# Reshaping a nanobody against CutA1

The target was CutA1, a divalent ion tolerance protein from Methylocella silvestris.

Target sequence: MKLFYVTLNTIDEARRIARAALEQRVAVCCNWFPITCAYRWDEEIKEEPEIVLLIKTQDGRRASIEAIVGSVVDYVNCIVELAPSSVNTAFLDWLDRDAPS

Starting nanobody, numbered sequentially rather than by an antibody scheme: QVQLQESGGGLVQAGGSLRLSCAASGRNFLFNTMGWYRQAPGKERELVATINKHGSTYYADSVRGRFTIARDNAKNTVYLQMNSLNPEDTAVYYCNAILKFNFRKRYYEYWGQGTQVTVSS

Here is the predicted structure of the unmutated complex.
Amino acid sequence: MKLFYVTLNTIDEARRIARAALEQRVAVCCNWFPITCAYRWDEEIKEEPEIVLLIKTQDGRRASIEAIVGSVVDYVNCIVELAPSSVNTAFLDWLDRDAPS
Amino acid sequence: QVQLQESGGGLVQAGGSLRLSCAASGRNFLFNTMGWYRQAPGKERELVATINKHGSTYYADSVRGRFTIARDNAKNTVYLQMNSLNPEDTAVYYCNAILKFNFRKRYYEYWGQGTQVTVSS
């Protein structure tokens, strides 16, 4: 299992990416929620609202996830691929049943 | 560190053609917009053509129909095919690339050092 952390600007973007990833069987489950982003730009600290999208996938999906995200947004964002150290067995079993071919 | 490098400039007779190339080195970014600007002596830099990452193009009226912009995203390169050149096209041509962030109104802008195009009558 992999977990992708994706930063976006709107709930609509998150919904569109999640729907595409699920329909294409690139992802098995998605969650999204609003956050506040703080960042440094030109020696100032800025704050603005963002959306985080979490995408749960089988291994080997990074290229497909990046393609789907890039089809919805055209800006540079965070797309982090995380490898969990462990996952509860019942969830892994469910996730593996949704694997294509 | 990203650097833009232009090539293909030179001296050409009126009515001739040149093809400019600009390659980005360092990092393989998918730039939102790549483009060409030019600056003639004593004039302000002006937009010539742009192309976004999806292939949509814009041309200044002075070059529309004569110049064609294209990009190769895999090679991180933009091209300007310049046909039917006239002396008014004489300028330094600068490559430009924009990398847009999800932070609102935040972007990096990159410029090449320029390549001279001279069109003799």
């Amino acid at each position: 299992m992999k977990l992708f952390y994706v930063t976006l600007n709107t709930i609509d973007e998150a919904r569109r990416i999640a729907r595409a990833a699920l329909e294409q069987r690139v992802a098995v489950c998605c969650n999204w929620f609003p956050i506040t982003c703080a960042y440094r730009w030109d020696e100032e600290i800025k704050e603005e609202p963002e959306i985080v999208l979490l995408i749960k996938t089988q291994d080997g999906r990074r290229a497909s996830i990046e393609a789907i995200v890039g089809s919805v947004v055209d800006y540079v964002n965070c797309i982090v691929e995380l490898a969990p150290s462990s996952v509860n067995t019942a969830f892994l079993d469910w996730l593996d049943r949704d694997a294509p071919s | 560190q990203v650097q833009l490098q232009e090539s293909g400039g030179g001296l050409v007779q009126a009515g001739g053609s040149l093809r400019l190339s600009c390659a980005a080195s360092g990092r393989n970014f998918l730039f939102n917009t790549m483009g060409w600007y030019r600056q003639a002596p004593g004039k302000e830099r002006e937009l010539v053509a742009t192309i976004n990452k999806h292939g949509s193009t814009y041309y200044a009226d002075s070059v529309r129909g004569r110049f064609t912009i294209a990009r190769d995203n895999a090679k991180n390169t933009v091209y300007l095919q310049m046909n039917s050149l006239n002396p008014e096209d004489t300028a330094v041509y600068y490559c430009n690339a924009i990398l847009k962030f999800n932070f609102r109104k935040r972007y990096y802008e990159y410029w090449g050092q320029g390549t001279q195009v001279t069109v003799s009558s």

All structures and effects described here came from computation, and none was measured in an experiment.

## The middle of CDR3

The first candidate put proline in place of the binder's Phe101 and methionine in place of Phe103, both in the CDR3 loop. Computed binding went down. In the starting design, Phe101 lay against the target's Trp41 and Val76, and Phe103 against its Cys37, Tyr39 and Trp41. The candidate could not be placed reliably on the target, so its contacts were unknown, but removing both rings from this largely nonpolar patch was a plausible cost. The starting sequence remained the working design.

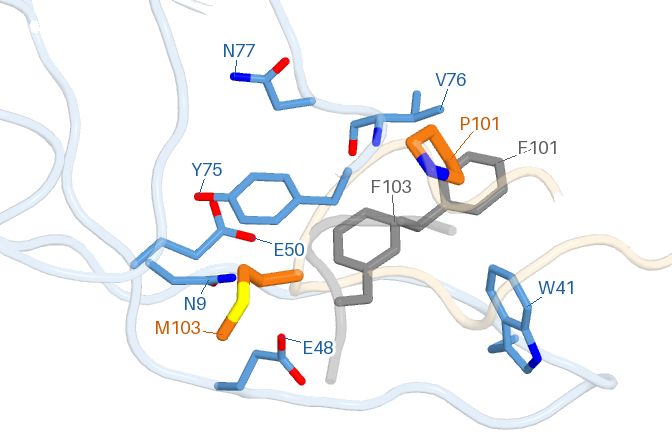
Proline at 101 and methionine at 103, laid onto the earlier design's pose near the target's Trp41 and Val76, with old side chains gray, new ones orange and target residues blue. Each close-up shows one of several predicted models, with close polar atoms joined by dashes; the text follows the consensus of the predictions, so the two can differ.

Next came valine in place of Leu99, histidine in place of Asn102 and tryptophan in place of Tyr107, and computed binding fell. Leu99 had touched the target's Val76, while Tyr107 only grazed its Trp41. Asn102 had been more involved, hydrogen bonding to the target's Glu50 and, through its own backbone, to Asn9 and Val76. A bulky histidine may have fitted poorly there, though no dependable structure emerged to show it.

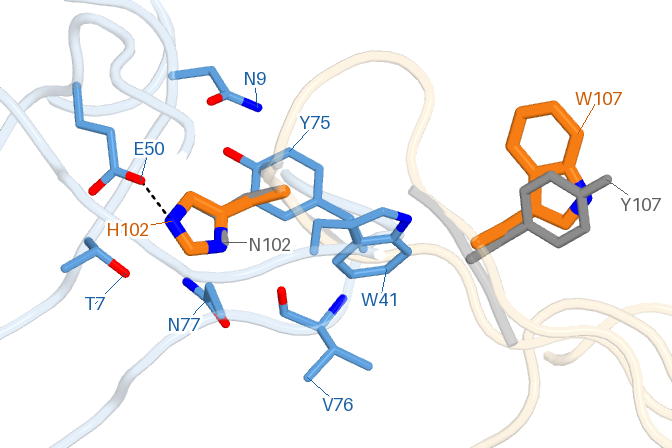
Histidine at 102 and tryptophan at 107, with the target's Asn9, Trp41, Glu50 and Val76.

With isoleucine in place of Phe103 and tyrosine in place of Arg104, computed binding also went down. The backbone of Arg104 had formed a hydrogen bond with the target's Glu48. The new arrangement was uncertain, but a branched isoleucine would be expected to cover the target's Tyr39 and Trp41 less well than a flat ring.

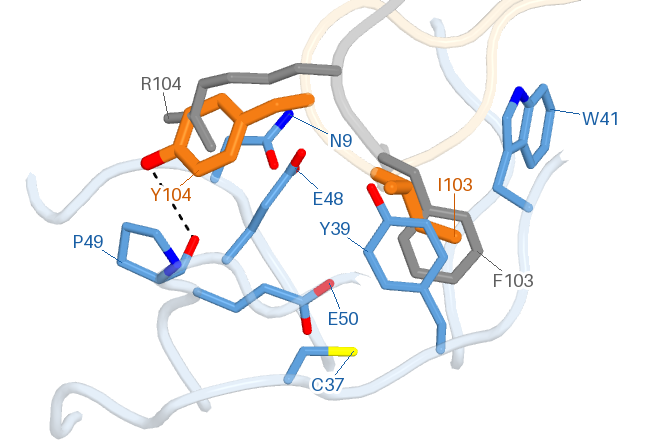
Isoleucine at 103 and tyrosine at 104, with the target's Cys37, Tyr39, Trp41 and Glu48.

Proline in place of Phe101, serine in place of Phe103 and glutamate in place of Tyr107 lowered computed binding. All the original rings had been near the target's Trp41, and their replacements offered less nonpolar surface. Proline also restricts the backbone and may have bent the loop. These remained inferences, since the candidate had no clear position on the target.

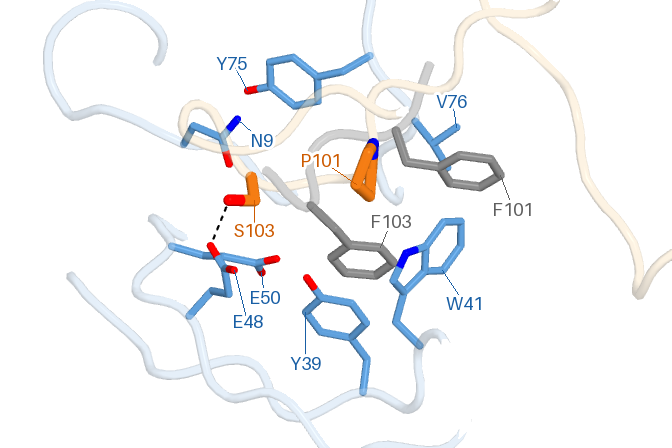
Proline at 101 and serine at 103, with the target's Tyr39, Trp41 and Val76.

A single substitution followed, valine in place of Asn102, and computed binding went up. Valine kept the backbone hydrogen bonds to the target's Asn9 and Val76 and the contacts with its Tyr75 and Asn77. It gave up the hydrogen bond to Glu50, instead nestling against that residue and the target's Leu8. The site apparently suited a compact nonpolar side chain better than a polar one. Elsewhere, the binder's Lys53 gained a salt bridge with the target's Asp74. This candidate became the working design.

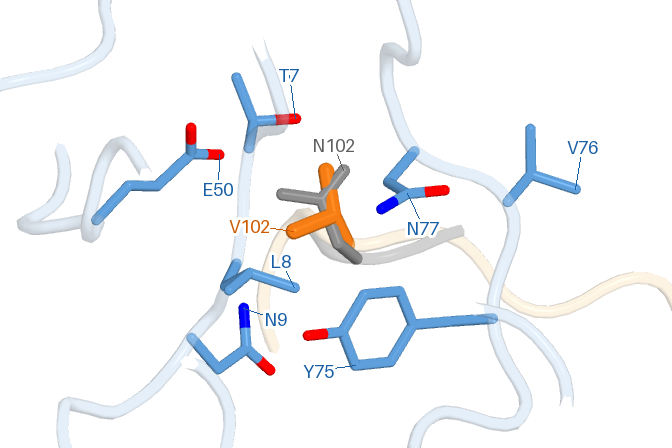
Valine in place of Asn102, with the target's Leu8, Asn9, Glu50, Tyr75, Val76 and Asn77.

## CDR1 and the flanks of CDR3

The next candidate carried lysine in place of Asn32, tryptophan in place of Lys100 and asparagine in place of Arg104. Computed binding dropped sharply. Asn32, in CDR1, had hydrogen bonded to the backbone of the target's Asp74. Lys100 had rested on the target's Tyr75 and paired backbones with its Val76, while Arg104 lay along its Glu48. Losing positive charges near this acidic surface may have hurt, but there was no trustworthy model of the complex to check.

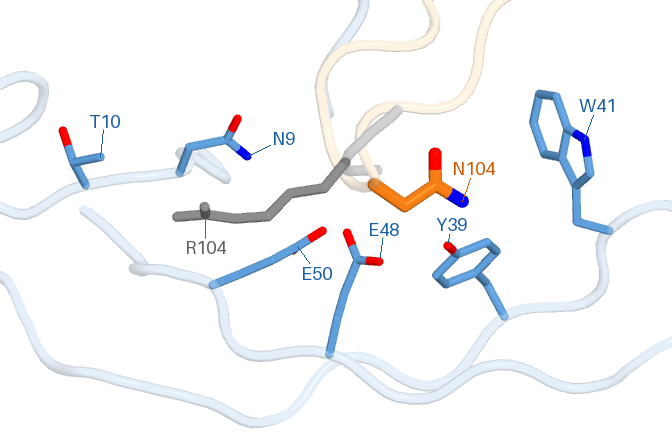
Asparagine in place of Arg104, laid onto the earlier design's pose near the target's Asn9, Glu48 and Glu50.

Tyrosine in place of Asn32, with isoleucine in place of both Phe101 and Phe103, sent computed binding far down. The binding geometry was again unresolved. Because isoleucine is itself hydrophobic, the result hinted that the patch around the target's Trp41 needed ring shape as well, although the larger residue at binder position 32 could also have been responsible.

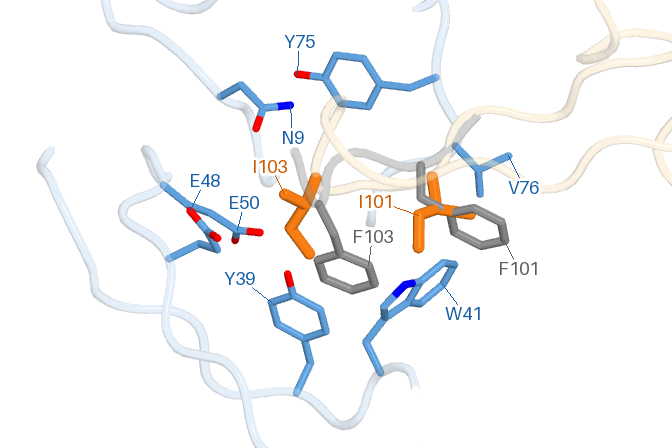
Isoleucines at 101 and 103, with the target's Tyr39, Trp41 and Val76.

Serine in place of Lys100, asparagine in place of Arg104 and aspartate in place of Arg106 brought computed binding down. Arg106 had hydrogen bonded to the target's Tyr39 and lain against both that ring and Trp41. Arginine's flat, positive end suits aromatic faces in a way that short, negative aspartate does not. Without a reliable placement, that loss could not be separated from the others.

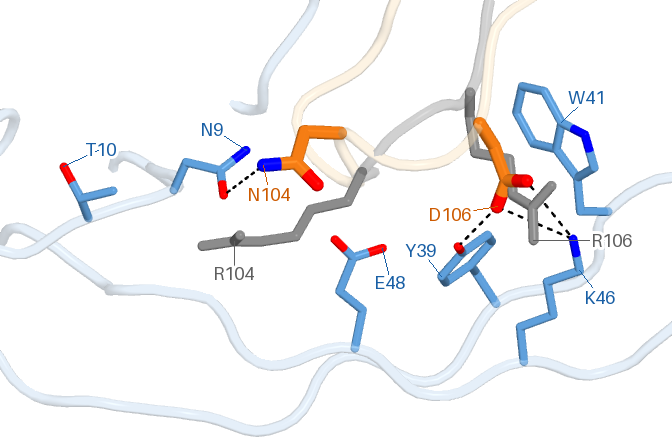
Asparagine at 104 and aspartate at 106, with the target's Tyr39, Trp41, Lys46 and Glu48.

Then came proline in place of Leu30, alanine in place of Asn32 and arginine in place of Tyr108. Computed binding rose. Arg108 kept the tyrosine's contact with the target's Trp41 and added a salt bridge to the neighboring Asp42. Binder position 30 had no lasting contact before or after, and Ala32 lost the hydrogen bond to the target's Asp74.

The salt bridge to Asp74 also passed from the binder's Lys53 to Lys100, and Lys53 gained a hydrogen bond to the backbone of the target's Gly70. The new charge pairing may have helped, though no substitution was tested alone. All three entered the working design.

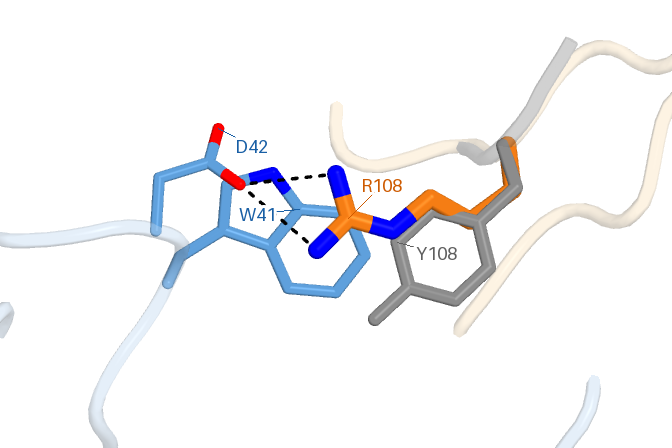
Arginine in place of Tyr108, with the target's Trp41 and Asp42.

## CDR2 and the neighboring loops

With threonine in place of Asn28 and phenylalanine in place of His54, computed binding went up. Position 28, in CDR1, made no steady contact either way. In CDR2, His54 had only brushed the target's Gly70 and Ser71, whereas Phe54 settled against Ser71 and Asp74, where a target helix gives way to a loop. That fuller contact seemed the likelier explanation, and both substitutions were kept.

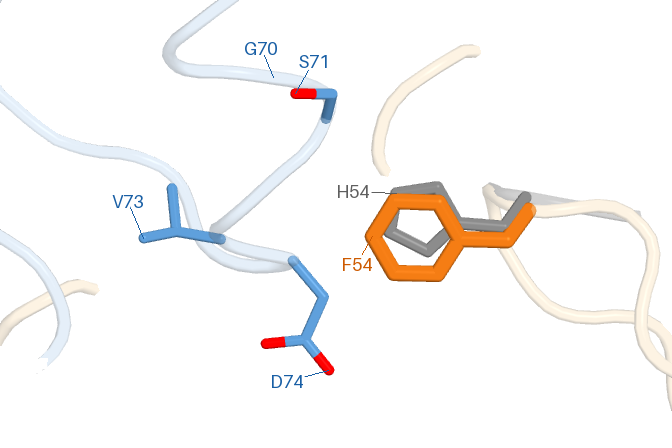
Phenylalanine in place of His54, with the target's Gly70, Ser71, Val73 and Asp74.

Serine in place of Asn52, glycine in place of Arg104 and glutamine in place of Arg106 drove computed binding steeply down. Neither residue at 52 engaged the target, and Gln106 still lay against the target's Tyr39 and Trp41, hydrogen bonding to both. Gly104, however, lost the backbone hydrogen bond to the target's Glu48 and scarcely reached it, while the binder's Val102 lost its bond to Asn9. A flexible glycine may have loosened the loop, and removing both arginines also took away positive charge.

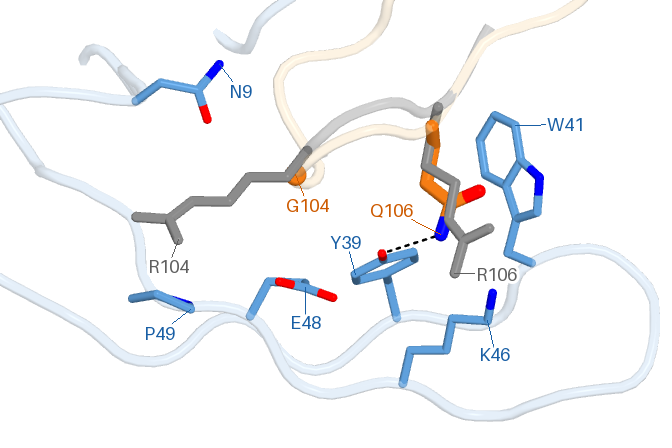
Glycine at 104 and glutamine at 106, with the target's Asn9, Tyr39, Trp41 and Glu48.

Another candidate combined isoleucine in place of Phe31, isoleucine in place of Thr33 and leucine in place of Gly55. Computed binding increased. Phe31 had touched the target's Val76, and Ile31 met its Tyr75 instead. Binder positions 33 and 55 had no persistent partner before or after, so the contacts did not really explain the gain. The working design took on all three substitutions.

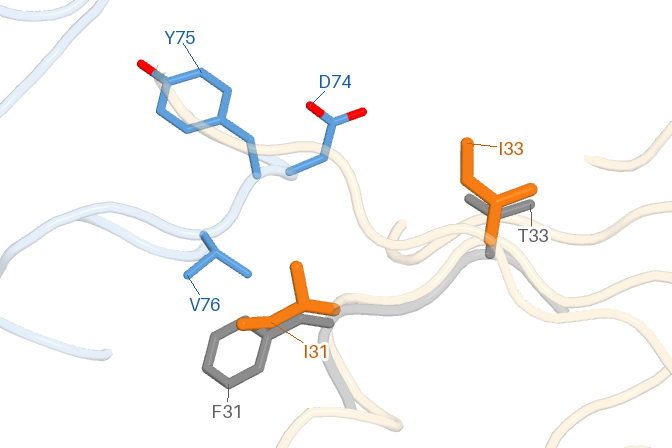
Isoleucines at 31 and 33, with the target's Asp74, Tyr75 and Val76.

## Around the target's Trp41 and Val76

Tyrosine in place of Phe101, leucine in place of Phe103 and lysine in place of Arg106 made computed binding go down. Tyr101 kept the same target partners, and the binder's Pro30 gained contact with Tyr75 and Val76. Leu103 stayed on the target's Tyr39 and Trp41 but traded Cys37 for Glu48, a less natural neighbor for a nonpolar group. Lys106 held on to Trp41 and lost Tyr39, hydrogen bond included. Even chemically similar replacements seemed to fit this patch less well.

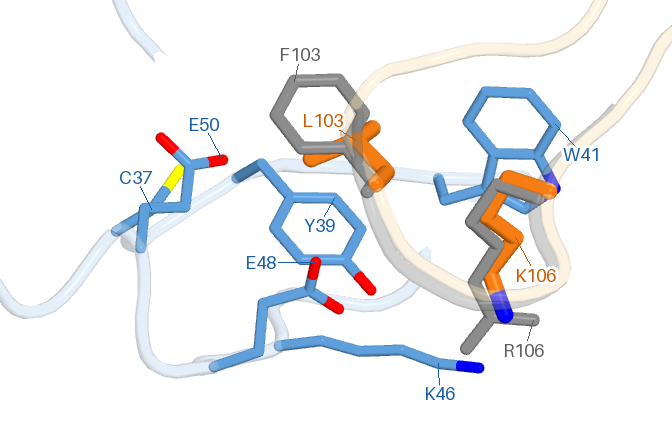
Leucine at 103 and lysine at 106, with the target's Cys37, Tyr39, Trp41 and Glu48.

Asparagine in place of Tyr58, glycine in place of Lys105 and histidine in place of Arg108 raised computed binding. Positions 58 and 105 had no stable target contact in either form. His108 stayed against the target's Trp41 without the salt bridge to Asp42, and the binder's Pro30 picked up contact with the target's Val76. The contacts gave no clear reason for the rise, but they suggested that the salt bridge was dispensable. All three substitutions were carried forward.

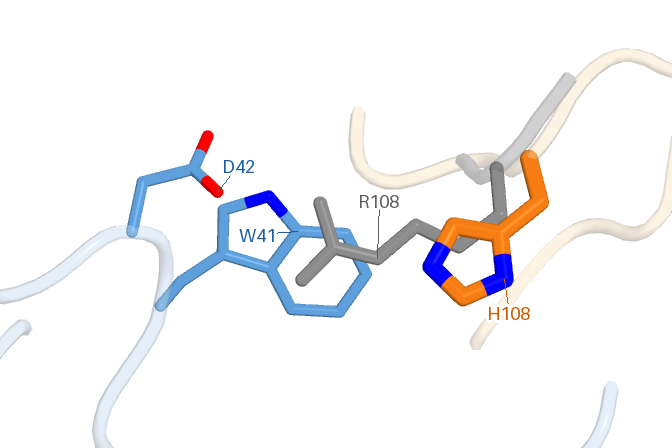
Histidine in place of Arg108, with the target's Trp41 and Asp42.

With asparagine in place of Phe54, tryptophan in place of Phe101 and isoleucine in place of Arg106, computed binding fell a long way. Phe54 had by then covered the target's Ser71, Val73 and Asp74, and Asn54 held none of them. Ile106 still touched the target's Tyr39 and Trp41, but its side chain could not hydrogen bond. Trp101 kept Val76 and lost Trp41, as the binder's Phe103 and His108 also parted from Trp41. The larger ring may have disturbed the whole aromatic cluster.

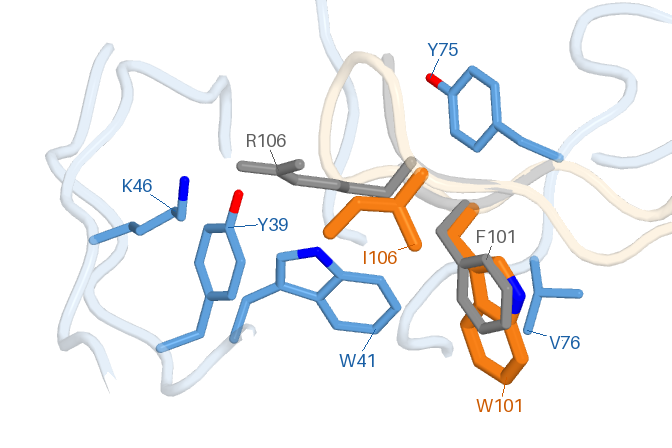
Tryptophan at 101 and isoleucine at 106, with the target's Tyr39, Trp41 and Val76.

Isoleucine in place of Leu99 left computed binding about level. Leucine had rested against the target's Val76, which isoleucine only skimmed. The binder's Ile31 gained contacts along the target's Asp74 to Val76, while Pro30, Ala32 and Phe54 lost theirs with Val76, Asp74 and Val73, respectively. These shifts may have cancelled out, and the working design kept Leu99.

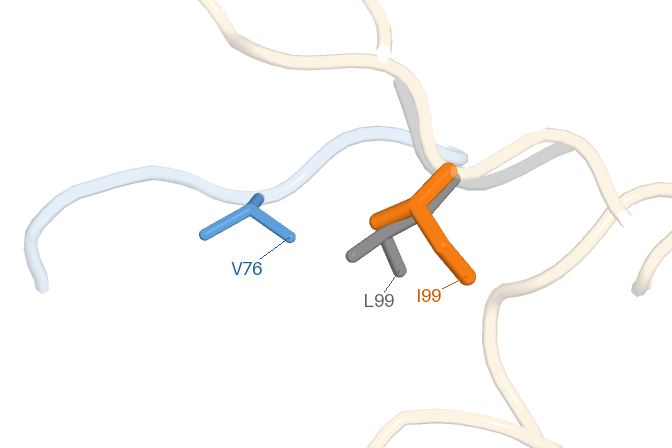
Isoleucine in place of Leu99, with the target's Val76.

## The interface as a whole

The best design was the working design that had taken on Asn58, Gly105 and His108. It also carried Thr28, Pro30, Ile31, Ala32, Ile33, Phe54, Leu55 and Val102. Its computed binding was far above that of the start, and its interface was predicted with confidence.

Final sequence: QVQLQESGGGLVQAGGSLRLSCAASGRTFPIAIMGWYRQAPGKERELVATINKFLSTNYADSVRGRFTIARDNAKNTVYLQMNSLNPEDTAVYYCNAILKFVFRGRYHEYWGQGTQVTVSS

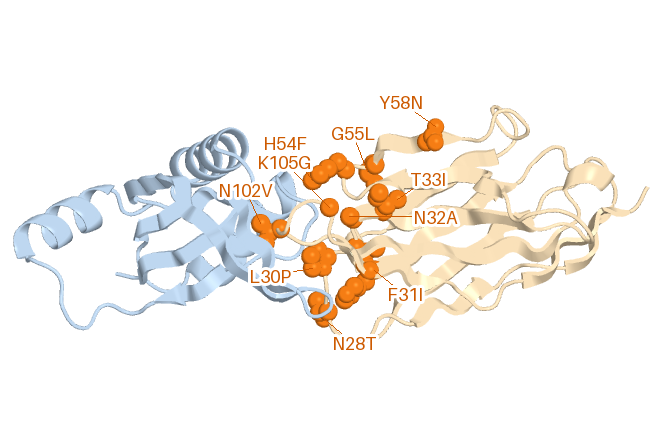
The final complex, with the target pale blue, the binder pale orange and side chains that differ from the start as orange spheres.

The predictions favored a CDR3 whose backbone paired with the target's Val76 through binder positions 100 and 102. A compact, nonpolar valine at 102 was the only gain traced to a single substitution. Lysine at 100 offered both a long chain for the target's Tyr75 and a charge for its Asp74.

Around the target's Tyr39 and Trp41, the favored binder had phenylalanines at 101 and 103 and arginine at 106, with another arginine at 104 beside the target's Glu48. Position 108 was more permissive, meeting Trp41 as tyrosine, arginine or histidine. Near the end of the target's helix, the predictions favored a hydrophobic ring at binder position 54, next to Lys53 and its hydrogen bonds to the target backbone.

The changes to avoid, by these predictions, were replacing the phenylalanines at 101 and 103 or the basic residues at 100, 104 and 106. Every candidate that did so had lower computed binding, although each carried several substitutions, so the evidence was stronger for the group than for any one position.